Substitutions in an antibody Fv against a plant peptidylprolyl isomerase

The target, a peptidylprolyl isomerase from Mesangiospermae: MGISPLMVMWLVAIHYYGRLAAKQGWRFDSTYDHKDETGEPIPFSFILGSGKVISGIESAVRSMKVGGLRRVIIPPSQGYQNTSQEPLPPNYFDRQRLFTTIFNPTRLANGEGATLGTVIFDIELVSLRHL

The starting Fv, numbered sequentially along its heavy (H:) and light (L:) chains: VH: EVKLHQSGAELVNPGASVKISCKAPGYDKDPDFIEWVKQRPGHGLEWIGEIFTGDSGTNYNEKFKDKATFTADTSSNTAYMQLSSLTSDDSAVYYCAKGFFNYWGQGTTVTVSS VL: DIELTQSPSSMYASLGERVTITCKASQDIKNYLNWFQQKPGKSPKTLIYHANKLADGVPSRFSGSGSGQDYSLIISSLEFEDMGIYYCLQTDKYPLTFGGGTKLELK

Co-folded model of the target and the binder:
Amino acid sequence: MGISPLMVMWLVAIHYYGRLAAKQGWRFDSTYDHKDETGEPIPFSFILGSGKVISGIESAVRSMKVGGLRRVIIPPSQGYQNTSQEPLPPNYFDRQRLFTTIFNPTRLANGEGATLGTVIFDIELVSLRHL
Amino acid sequence: EVKLHQSGAELVNPGASVKISCKAPGYDKDPDFIEWVKQRPGHGLEWIGEIFTGDSGTNYNEKFKDKATFTADTSSNTAYMQLSSLTSDDSAVYYCAKGFFNYWGQGTTVTVSS
Amino acid sequence: DIELTQSPSSMYASLGERVTITCKASQDIKNYLNWFQQKPGKSPKTLIYHANKLADGVPSRFSGSGSGQDYSLIISSLEFEDMGIYYCLQTDKYPLTFGGGTKLELK
Repeated sequence: MGISPLMVMWLVAIHYYGRLAAKQGWRFDSTYDHKDETGEPIPFSFILGSGKVISGIESAVRSMKVGGLRRVIIPPSQGYQNTSQEPLPPNYFDRQRLFTTIFNPTRLANGEGATLGTVIFDIELVSLRHL
Repeated sequence: EVKLHQSGAELVNPGASVKISCKAPGYDKDPDFIEWVKQRPGHGLEWIGEIFTGDSGTNYNEKFKDKATFTADTSSNTAYMQLSSLTSDDSAVYYCAKGFFNYWGQGTTVTVSS
Repeated sequence: DIELTQSPSSMYASLGERVTITCKASQDIKNYLNWFQQKPGKSPKTLIYHANKLADGVPSRFSGSGSGQDYSLIISSLEFEDMGIYYCLQTDKYPLTFGGGTKLELK
């Protein structure tokens, strides 16, 4: 059977802590630090399968239940392929340090690619909503 | 000391476009974010946006997204900013910067004739 | 957008004087604040990053302080070469925004 004529779309909301395996586990972003005006953390929302989110997070979410918490070690092939893939750190310094670290051509040429591009996400699945 | 080299001053007619270059020295070949900044007398400094030279990914200040277009040539480690539909409000000195604003170009003066 | 308000907009000071320039943000920017110096006809130069960390090669008479919304640049003993315009920049949230500048002139 080929492509389904009806594609189910899921709106996913997660909380996460994102860290590099490089830089001794430096935390580059966390949704728990993104607060609304009432001081409540804002979860990160995306459409599953949209291609906007790094594939390692999409794979992890597909195997989780709402309320679940999971640590995912994401290899470079499933991590950030470019600077437009989400989730992006909201502040300038964290975004700059993240991408200048994972896209370092000198260390990639030296065979350090697996270490540089590996990201670690602790993911809490907050909600799933059928669209 | 890392120095960014920008293209020379431009005198242009209203409605025209201009393209400013920003080149990092040959020994600094790692991809990085290039920031673009506008300076007009009486208006201080304004952040226009940034481009990552590794993948040409861009992030624009909303105020400038219909005015400025960033491109990059990864092989020459050069970033470009094109300003379109120029008006007198676009007359300014434009800077590029990198390395968390630690390294700046010398500035490019754009003068739009009245 | 986060608005940065610098005070004063301009000032005169004497050699050897302690100078304080302030930058107030419209919201908490978590010490993501840089200070720059711009001398006439020159590009800006970073003095302070992350509110209070001195950039390489910057004289120790410069320091930064503050937190939350309220930040200061301090020149402990003004020298002739310190004349110019000083800017703050917040890097907590996009778009990046600069303060309006403070022009420092010799009395």

All structures here were modelled, and every effect on binding is a prediction rather than a measurement.

H:G54F with H:F100G was predicted to improve binding. In CDR-H2, the new ring packed against target Phe103, where glycine had made no steady contact. In CDR-H3, H:Gly100 gave up packing against target Tyr92, Phe93 and Gln96, while hydrogen bonding to Gln96 passed from H:Glu35 to H:Asp32. L:Tyr32 also gained a hydrogen bond to target Asp94. Added nonpolar contact and relief of crowding may both have helped. Both substitutions were kept.

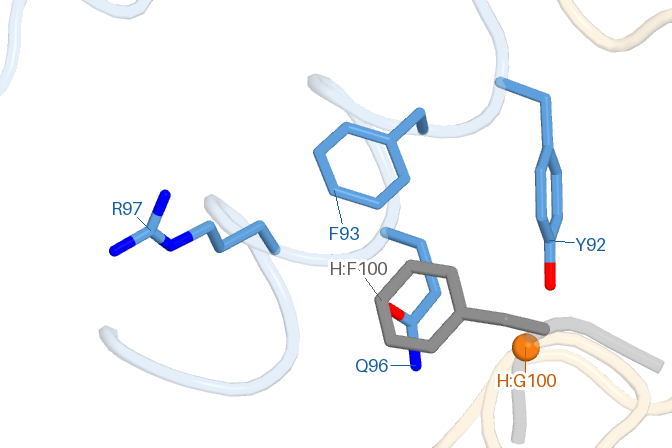
H:F100G near target Tyr92, Phe93, Gln96 and Arg97, with the old side chain gray, the new one orange and the target blue. In every panel, a dashed line is a polar contact in that particular model; the discussion ignores those that don't recur across predictions.

For H:G100S with L:D92I, the computed call was worse. H:Ser100 only grazed target Tyr92 and Gln96, and L:Ile92 in CDR-L3 remained at the fringe near target Pro90 and Asn91. The newly gained hydrogen bonds disappeared and Gln96 returned to H:Glu35, but neither substitution could be singled out. Both were dropped.

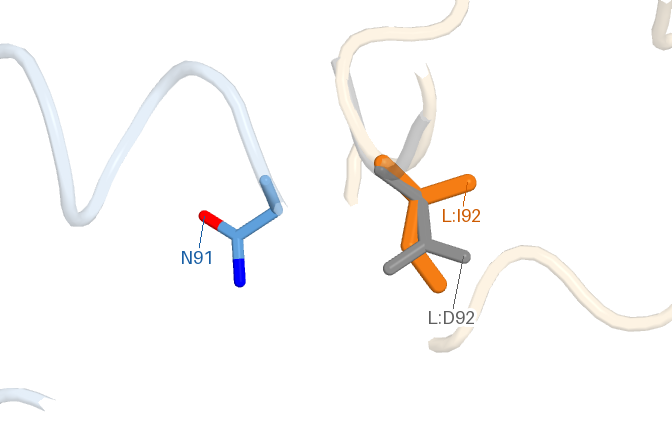
L:D92I beside target Asn91.

The model said H:F52L with L:Y32G greatly weakened the interface. H:Phe52 had lain against target Thr83, Phe99 and Phe103, and L:Tyr32 in CDR-L1 against Asn91 and Phe93. Without these rings the Fv could not be placed reliably, so the new contacts were unknown and the pair was discarded.

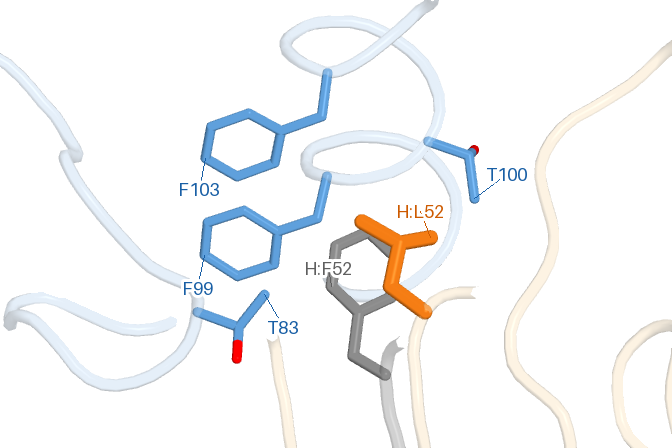
H:F52L among target Thr83, Phe99, Thr100 and Phe103.

The complex bearing L:Y32K and L:D92A was predicted to be tighter than with the best design so far. L:Lys32 merely brushed target Asn91, giving up tyrosine's packing and its hydrogen bonds to Asn91 and Asp94. L:Ala92 stayed peripheral, while L:Thr91 gained packing on target Phe93. Adding a positive charge and removing a negative one near Asp94 may have helped, although no salt bridge appeared. Both were carried forward.

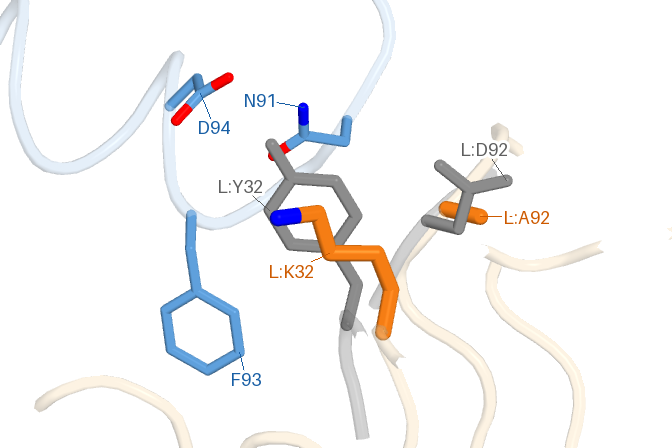
L:Y32K and L:D92A near target Asn91, Phe93 and Asp94.

H:D30L was a probable impairment in the model. The CDR-H1 aspartate had only skimmed target Pro105, and leucine did little more at Asn104 and Pro105. The contacts did not explain the loss, and aspartate was retained.

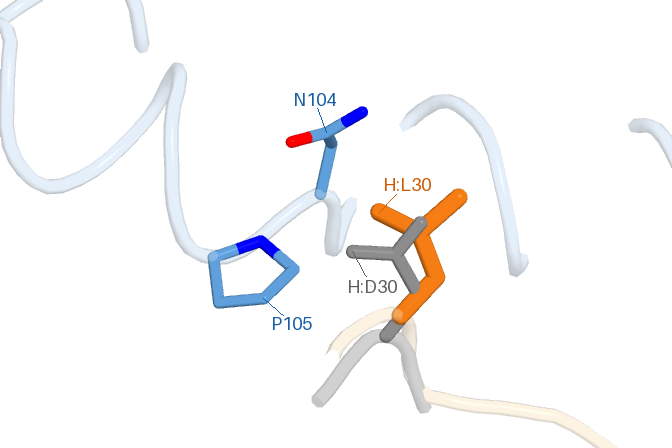
H:D30L beside target Asn104 and Pro105.

H:P31A was predicted to improve binding. Proline had packed on target Phe103 and Pro105, whereas alanine reached only Pro105. The gain may therefore have come from a less constrained CDR-H1 backbone rather than from contact. It joined the best design so far.

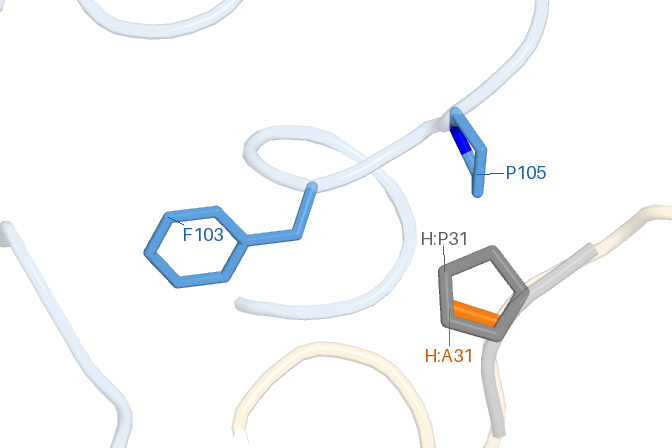
H:P31A beside target Phe103 and Pro105.

For H:F54L, the computed call was worse. H:Phe54 by now spanned target Phe103, Pro105 and Leu108, but leucine held only Phe103. The hydrogen bond from L:Lys30 to the backbone of target Asp33 also vanished. This nonpolar patch appeared to need the reach of a ring, and phenylalanine stayed.

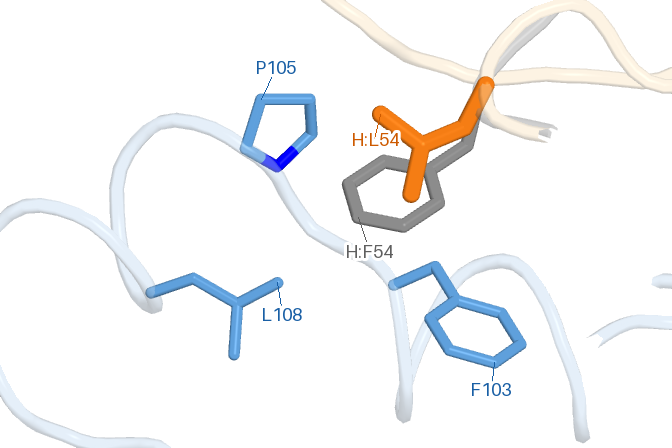
H:F54L against target Phe103, Pro105 and Leu108.

The model said H:F54L with L:L96F severely weakened the interface, and no dependable pose emerged. Since H:F54L alone had cost less, the extra damage pointed to L:L96F, at least in this pairing. L:Leu96 had packed against target Tyr92, where a bulkier ring may not have fitted. Neither was kept.

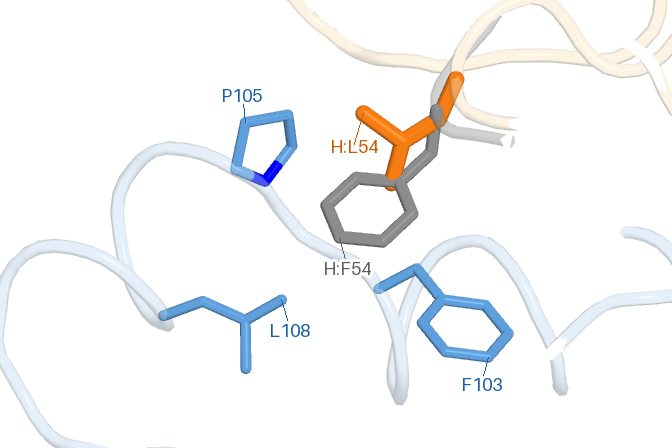
H:F54L beside target Phe103, Pro105 and Leu108.

The complex bearing H:A31H and H:G99Y was predicted to be far looser than with the best design so far. H:His31 kept the contact with target Pro105, and H:Tyr99, like glycine, hardly met Gln96. H:Asp32 gained packing on target Gln96 and Thr100, but H:Phe33 lost target Phe99, H:Phe54 lost Leu108 and H:Phe101 lost Tyr92. The added bulk probably displaced these rings, and the variant was set aside.

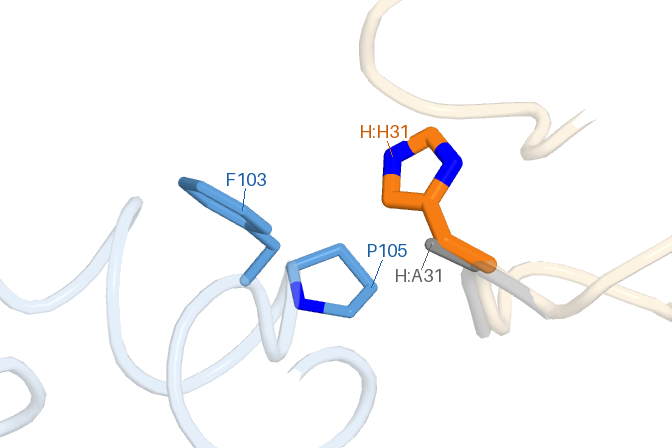
H:A31H near target Phe103 and Pro105.

H:D32T with H:F54K was a probable impairment in the model. Threonine lost the aspartate's hydrogen bond to target Gln96. Lysine, like leucine before it, packed only on Phe103, and L:Lys30 again released target Asp33. Either substitution could have contributed, and both were dropped.

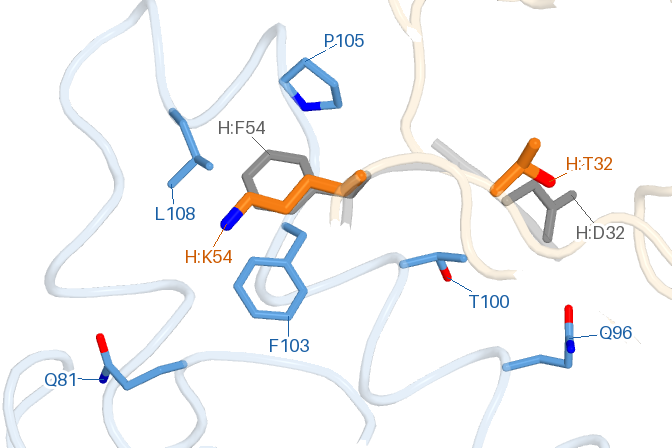
H:F54K and H:D32T with target Gln81, Gln96, Thr100, Phe103, Pro105 and Leu108.

H:F54Y had essentially no predicted effect on binding. Tyrosine lost target Pro105 but still covered Phe103 and Leu108, supporting the idea that an aromatic ring suited this patch. With nothing gained, phenylalanine remained.

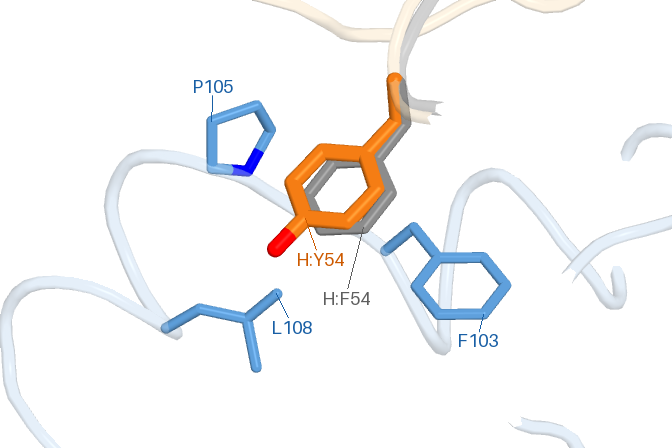
H:F54Y against target Phe103, Pro105 and Leu108.

For H:F33T with L:Y94G, the computed call was much worse. H:Phe33 had rested on target Gln96 and Phe99, and L:Tyr94 on Tyr92 and Arg95. Removing both rings probably stripped too much packing from this helical stretch, and the model found no trustworthy binding mode. Both aromatics were retained.

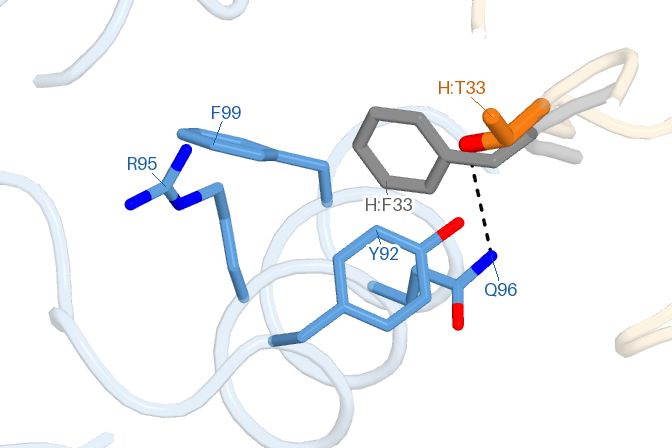
H:F33T near target Tyr92, Arg95, Gln96 and Phe99.

The model said H:G100F, a return to the starting residue, greatly weakened the interface. The ring again packed on target Tyr92, Phe93 and Gln96, but L:Asn34 and L:Thr91 lost Phe93, and Gln96 switched from H:Asp32 to H:Glu35. This single substitution suggested that glycine left room for neighbouring residues to settle against the target. Glycine stayed.

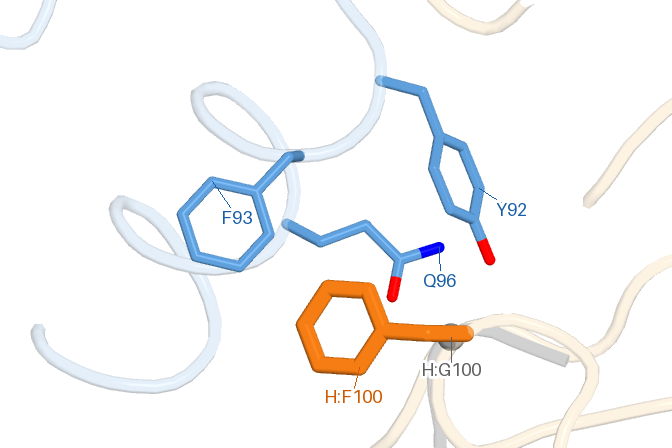
H:G100F against target Tyr92, Phe93 and Gln96.

The complex bearing L:Y94E was predicted to be far looser than with the best design so far. Glutamate traded packing on target Tyr92 and Arg95 for a salt bridge to Arg95, and H:Glu50 formed one too. Target Gln96 bonded to H:Glu35 and H:Glu50 instead of H:Asp32, and L:Lys30 lost target Asp33. The charge pairing apparently could not replace the ring, so tyrosine was kept.

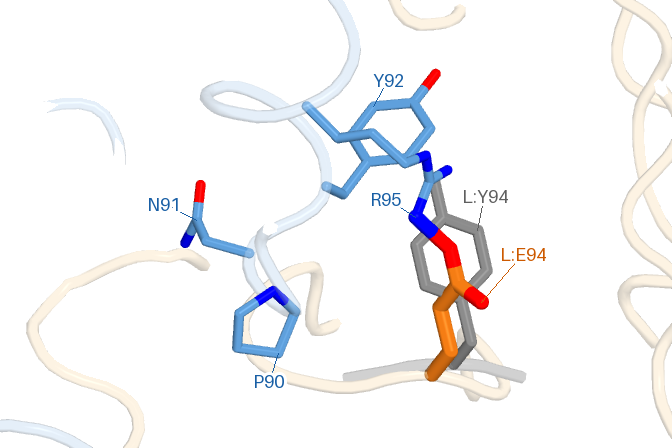
L:Y94E near target Pro90, Asn91, Tyr92 and Arg95.

H:A31H with H:F52Y was a probable major impairment in the model. Histidine again packed on target Pro105. H:Tyr52 kept Thr83, Phe99 and Phe103 and hydrogen-bonded to the Phe99 backbone, but lost Thr100, while H:Phe54 lost Leu108. That last loss had also accompanied the earlier histidine variant, casting suspicion on H:A31H, though it was never tested alone. Neither substitution was adopted.

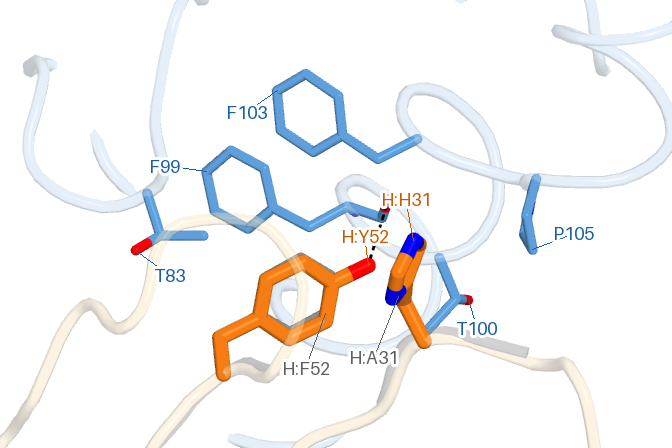
H:F52Y and H:A31H with target Thr83, Phe99, Thr100, Phe103 and Pro105.

The best design overall carried H:P31A, H:G54F, H:F100G, L:Y32K and L:D92A, and was predicted to bind far better than the start: VH: EVKLHQSGAELVNPGASVKISCKAPGYDKDADFIEWVKQRPGHGLEWIGEIFTFDSGTNYNEKFKDKATFTADTSSNTAYMQLSSLTSDDSAVYYCAKGGFNYWGQGTTVTVSS VL: DIELTQSPSSMYASLGERVTITCKASQDIKNKLNWFQQKPGKSPKTLIYHANKLADGVPSRFSGSGSGQDYSLIISSLEFEDMGIYYCLQTAKYPLTFGGGTKLELK

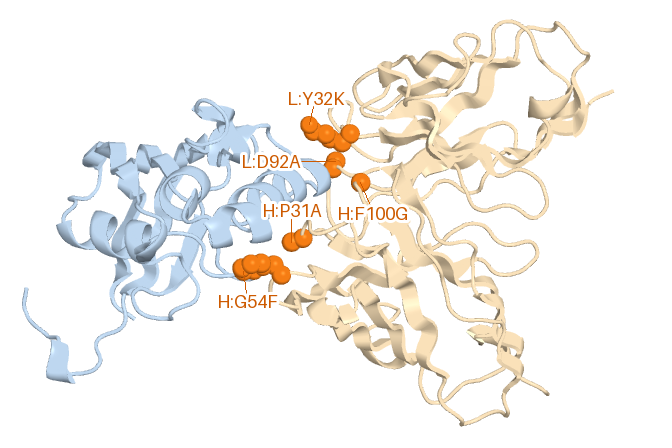
The final complex, with the target pale blue, the binder pale orange and side chains that differ from the start shown as orange spheres.

The predictions favored aromatic cover for the target's nonpolar surface: phenylalanine or tyrosine at H:54 over Phe103 and Leu108, and tyrosine at L:94 against Tyr92 and Arg95. H:Phe33 and H:Phe52 covered target Phe99, though each was only replaced alongside another substitution. Target Tyr92 was further enclosed by H:Glu35, H:Phe101, L:Thr91 and L:Leu96, and Phe93 by L:Asn34, L:His50 and L:Thr91. Hydrogen bonds from H:Asp32 to target Gln96, H:Asp55 to Thr83 and L:Lys30 to the Asp33 backbone supported this packing.

The predictions also favored small residues at H:100 and H:31, and L:Lys32 paired with L:Ala92. They argued against bulk at H:100 and probably L:96, leucine at H:30 or H:54, and trading the L:Tyr94 ring for a salt bridge.